Minibinder variants against the chemotaxis protein CheW

Target, CheW from Burkholderiaceae (possibly a single domain): MLFVQFTLDQDRYVLDSSQIERVLPLAPLKVMPGVPAWVAGIFEYEGAPVPVIDLAALALGRRSHERLSTRLALVYYPHKSSTGVEPRRLGILLERATRTLSLDASAFGHAGVEATDARYLGPIARDAEGLVQWVRIEHVLPAPVQAQLFAESAA

Starting binder: MKDRIVKVRYKLFNLKDKLIYEGEIEMSEEEYKEMLEDGDYFASPAFKEIWNLLQKGEGGETLDIELEEIK

The site on CheW combines strand residues, including V4, R22, V23, R71, R99 and T100, with loop residues, including P25 to A27, E66 to S69 and R96 to T98. Every structure and binding effect here is a prediction from modelled interfaces, not a measurement. Each variant is compared with the parent sequence, the best design so far, and mutations always refer to the binder.

1. Q: Is binding gained or reduced with G39D and L63W? A: Greatly reduced, the prediction says. Loop residue G39 only grazes target R67, but strand residue L63 rests on target V23, T98 and R99, its backbone hydrogen-bonded to target R71. The variant has no reliable pose. Tryptophan may crowd this arrangement, though either mutation could be responsible.

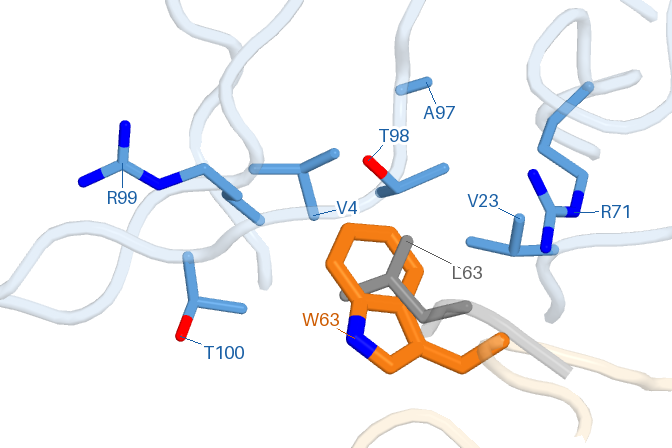
L63W near target V23, R71, T98 and R99, with the old side chain gray, the new one orange and target residues blue. These views use one predicted model apiece and draw its polar contacts as dashes; the text goes by what most predictions agree on, which may be fewer bonds.

2. Q: Should D40Q, W51M and T62E go into the affinity-maturation round? A: No; they are predicted to undermine binding severely, leaving no credible pose. D40 and T62 hardly meet the target, whereas W51, in the second helix, lies against target L26. Losing its broad ring is a plausible but unisolated cause.

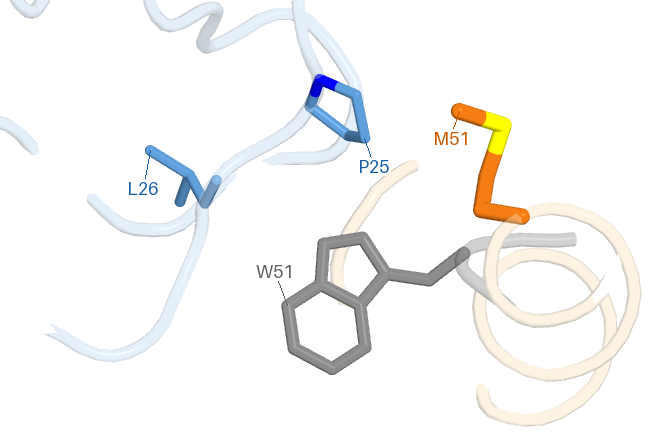
W51M by target P25 and L26, overlaid on the parent's pose.

3. Q: What's the verdict on L15E and Q55L? A: Very unfavourable, with far weaker predicted binding and no dependable pose. Helix residue Q55 just brushes target P25, while loop residue L15 packs against target V23. Putting a charge beside that nonpolar side chain may be costly.

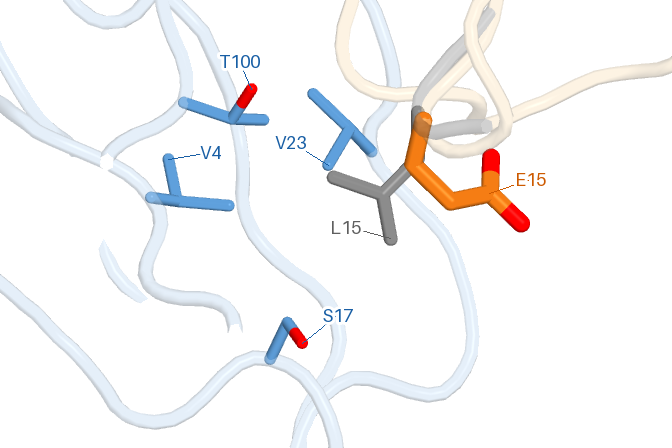
L15E near target V4 and V23, overlaid on the parent's pose.

4. Q: Is binding gained or reduced with L12F, E30K and Q55S? A: Sharply reduced in the model, which finds no convincing pose. Neither L12 in the first strand nor E30 in the first helix keeps contact with CheW, and Q55 only skims target P25, so the contacts offer no explanation.

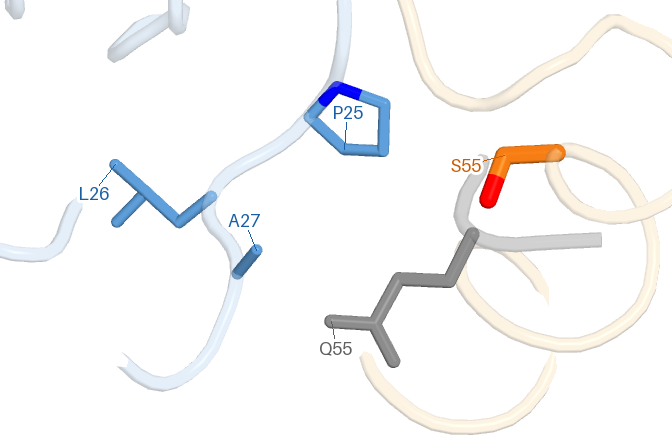
Q55S near target P25 to A27, overlaid on the parent's pose.

5. Q: Should F42V, L54M and E61L go into the maturation round? A: Yes; they are predicted to boost binding. Flexible M54 keeps the helix's contact with target P25 and also reaches target R71, while binder L63 adds target V4. Meanwhile, loop residue 42 gives up target L26, and strand residue 61 loosens on target V23. The added packing may outweigh these losses, but no mutation earns sole credit. This becomes the parent sequence.

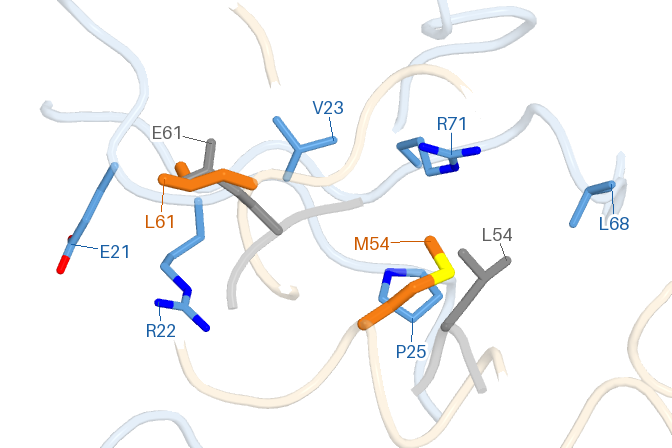
L54M and E61L among target E21 to V23, P25 and R71.

6. Q: What's the verdict on G60T? A: Unfavourable, with weaker predicted binding. Loop residue G60 forms a backbone-to-backbone hydrogen bond with target V23, whereas threonine merely brushes target I20 to R22. The bond seems to be lost without compensation.

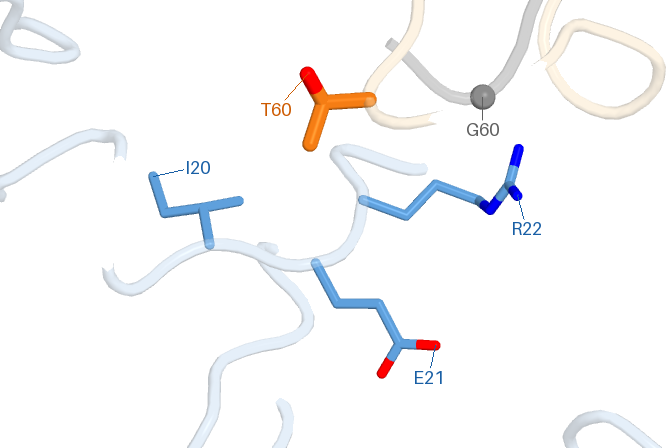
G60T beside target I20 to R22, with the parent overlaid on the new pose.

7. Q: Is binding gained or reduced with Y41I? A: Gained, according to the model. In this loop, tyrosine leans on target R67. Isoleucine keeps that contact, adds target E66 and hydrogen-bonds to it, backbone to backbone. The smaller side chain may let the loops approach more closely, although binder D38 stops packing against target S69. Y41I joins the parent sequence.

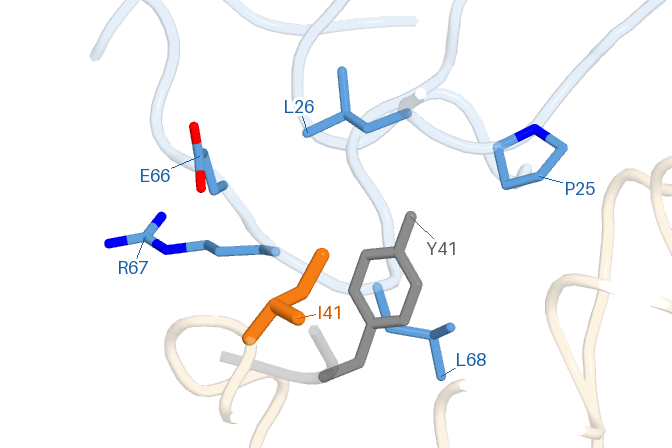
Y41I beside target E66 to L68.

8. Q: Should K16H go into the maturation round? A: No; it is expected to weaken binding. Loop residue K16 has no lasting target contact, and histidine only grazes target L2. Neighbouring binder L15 loses its packing against target V4, which suggests an indirect cost.

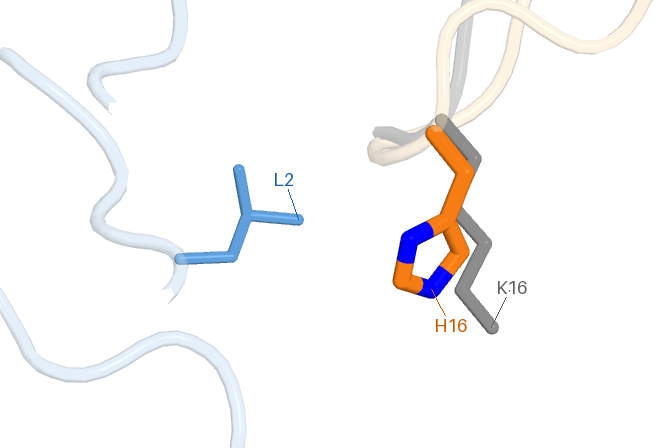
K16H near target L2.

9. Q: What's the verdict on L61E, L63V and D64E? A: Strongly unfavourable for predicted binding, with no trustworthy pose. Of these third-strand residues, L61 and D64 touch CheW only lightly, while L63 nestles against target V4 and A97 to T100. Valine may be too short to fill that space, but it is not tested alone.

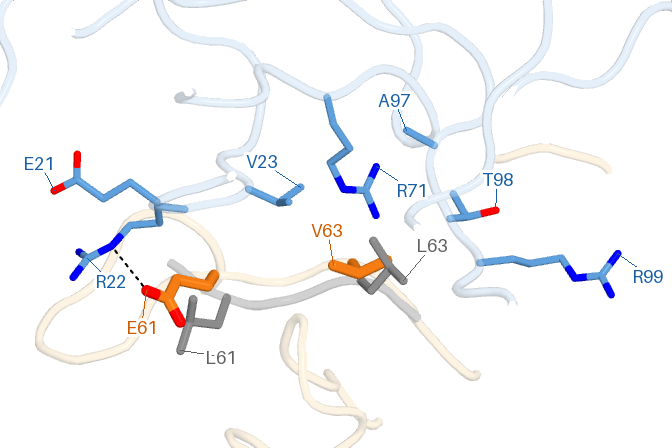
L63V and L61E near target V23, R71 and A97 to R99.

10. Q: Is binding gained or reduced with D38S, G39A and I65T? A: Heavily reduced in the prediction, and no pose is reliable. Loop residue D38 hydrogen-bonds to target S69, G39 skims the same target loop, and strand residue I65 packs against target L68. Serine shortens the polar reach and threonine offers less nonpolar surface; either could matter.

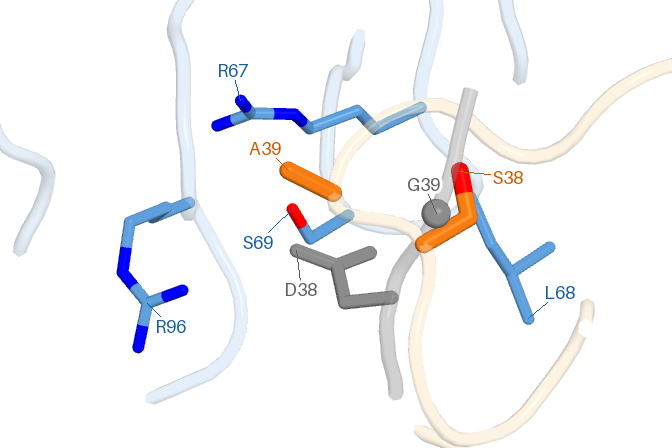
D38S and G39A near target R67 to S69 and R96, overlaid on the parent's pose.

11. Q: Should G60T go into the maturation round now that the parent carries I41? A: No; predicted binding falls steeply. Binder G59, T60 and L61 pick up contacts with target R22, and binder W51 reaches target A27. However, the backbone bond to target V23 disappears again, and these additions apparently fail to replace it.

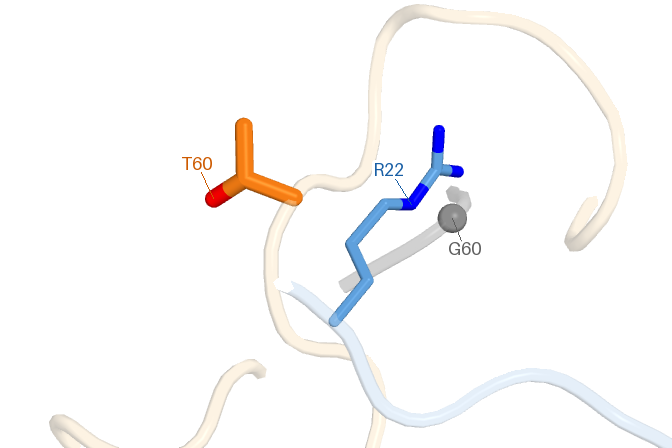
G60T at target R22, with the parent overlaid on the new pose.

12. Q: What's the verdict on D40A and Q55S? A: Favourable: predicted binding improves. Position 40 surrenders a salt bridge with target R67, and position 55 eases off target P25, while binder W51 gains target A27. Smaller side chains may let the tryptophan settle better. Q55S also appears in variant 4, so its effect may depend on its companions. Both mutations enter the parent sequence.

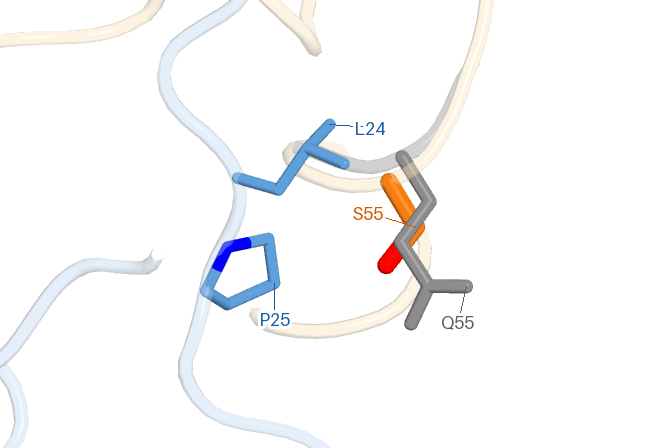
Q55S beside target L24 and P25.

13. Q: Is binding gained or reduced with G39K, I41E and G60I? A: Gained, in the model. These loop residues end up only brushing CheW, and their backbone bonds to target E66 and V23 vanish, but the whole pose shifts. Binder D38 forms a salt bridge with target R96, binder A40 pairs its backbone with target L68, and binder V42 meets target L26. Binder L61 now fills roughly the place L63 held. The new fit probably explains the gain, and shows that glycine is not essential at 60. All three mutations pass into the parent sequence.

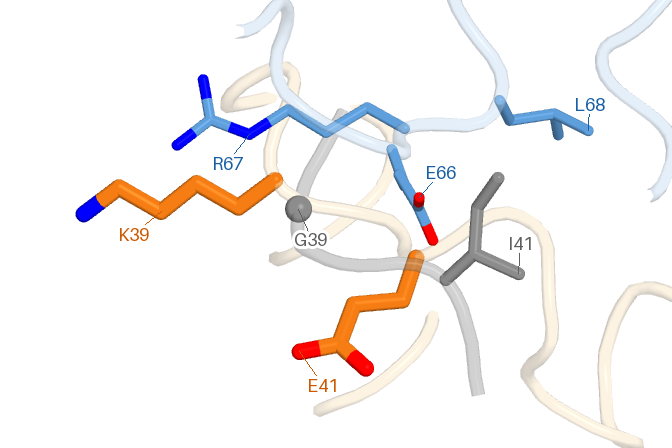
I41E and G39K near target E66 to L68.

14. Q: Should L15I, V42K and W51H go into the maturation round? A: No; expected binding is far weaker. I15 keeps target V4 but loses target I20. V42 packs against target L26 and E66 to L68, whereas charged K42 hardly reaches target E66. H51 loses packing on target L26 and A27, and the binder D64 salt bridge to target R99 breaks. The damage is probably shared.

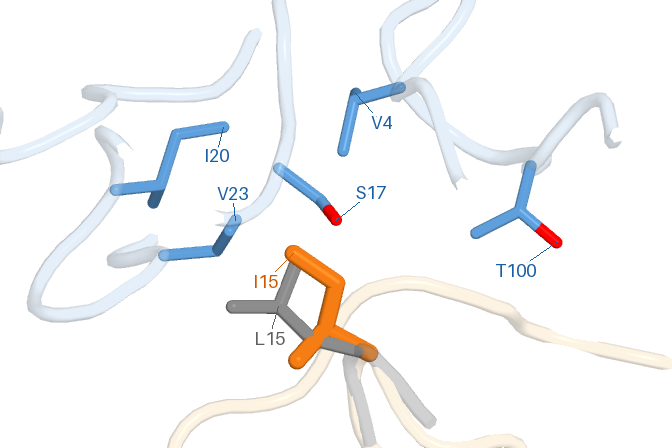
L15I near target V4, I20 and V23.

15. Q: What's the verdict on W51M and M54F? A: Very unfavourable, with much weaker modelled binding. M51 loses target A27 and, lacking a ring NH, the hydrogen bond to target L26's backbone. Stiffer F54 loses target L68. The pose moves, and despite some new contacts, binder A40's backbone bond to target L68 is gone. These helix positions seem sensitive to shape.

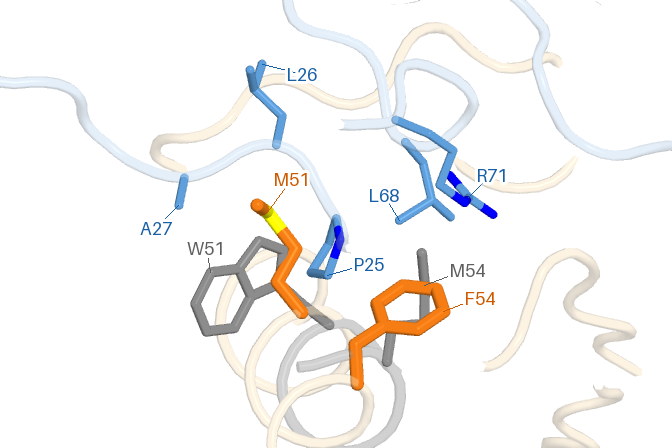
W51M and M54F near target P25 to A27, L68 and R71.

16. Q: Is binding gained or reduced with W51H alone? A: Reduced, by prediction. Histidine preserves the hydrogen bond to target L26's backbone but misses target A27. Binder V42 and T62 also lose packing against target L68 and R99, respectively. Tryptophan's size therefore seems to matter beyond its hydrogen bond.

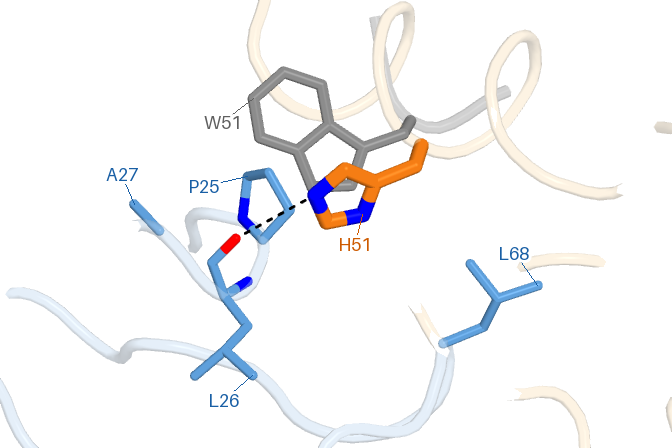
W51H against target P25 to A27.

17. Q: Should V42F, G59D and L63W go into the maturation round? A: No; a large loss of binding is predicted. D59 gains contacts with target R22 and V23, and W63 with target L68, S69 and T98. Yet F42 loses valine's backbone bond to target E66, and binder L15, W51 and M54 each shed packing. The extra bulk may displace better contacts.

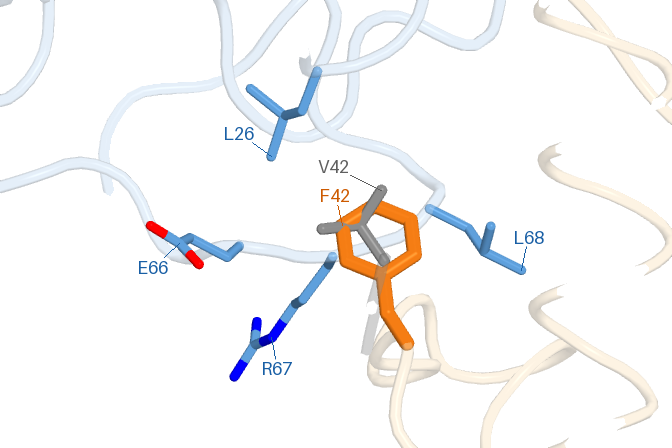
V42F against target L26 and E66 to L68.

18. Q: What's the verdict on L15W and S55V? A: Strongly unfavourable, with far weaker computed binding. W15 trades target V4 for target R22 and V23. V55 packs against target P25 but loses the backbone hydrogen bond to target R22. Binder W51 also loses its bond to target L26 and its contact with target A27, suggesting that the larger side chains unseat it.

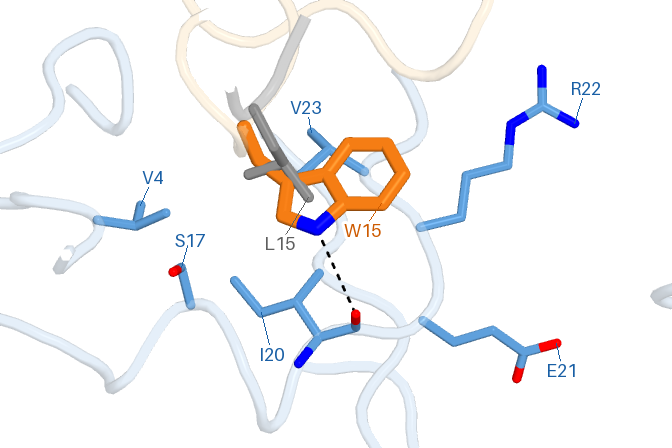
L15W near target V4 and I20 to V23.

The best design is variant 13, predicted to bind far better than the start, with a confidently modelled interface. It carries G39K, D40A, I41E (originally Y41), F42V, L54M, Q55S, G60I and E61L.

Final binder: MKDRIVKVRYKLFNLKDKLIYEGEIEMSEEEYKEMLEDKAEVASPAFKEIWNLMSKGEGILTLDIELEEIK

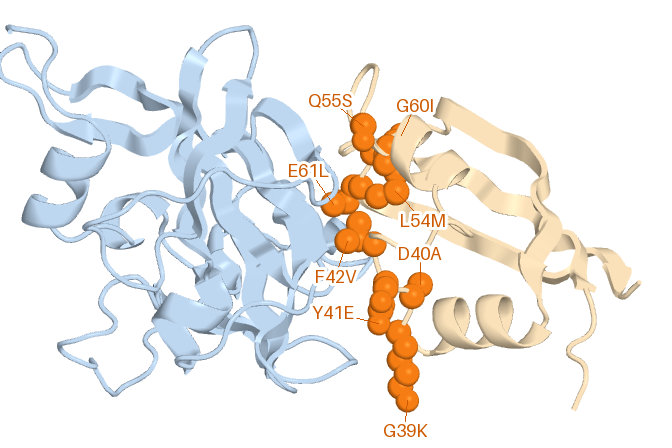
The final complex, with CheW pale blue, the binder pale orange and side chains that differ from the start as orange spheres.

What does CheW want from a binder? The predictions favour well-fitted nonpolar side chains: tryptophan at 51 across target P25 to A27, methionine at 54 against target P25, L68 and R71, and valine at 42 between target L26 and the E66 to L68 loop. Binder F47 also covers target L68, leucine at 15 meets target V4 and I20, and leucine at 61 sits among target V4, V23, T98 and R99. Only the preference for W51 is tested alone.

The favoured polar contacts are aspartates at 38 and 64, paired with target R96 and R99, and backbone bonds from binder 40 and 42 to target L68 and E66. The predictions argue against smaller residues at 51, histidine at 16 and, in the earlier pose, threonine at 60. Less certainly, they discourage charge or extra bulk at 15 and 42, and tryptophan at 63. New contacts tend not to pay when they disturb this arrangement.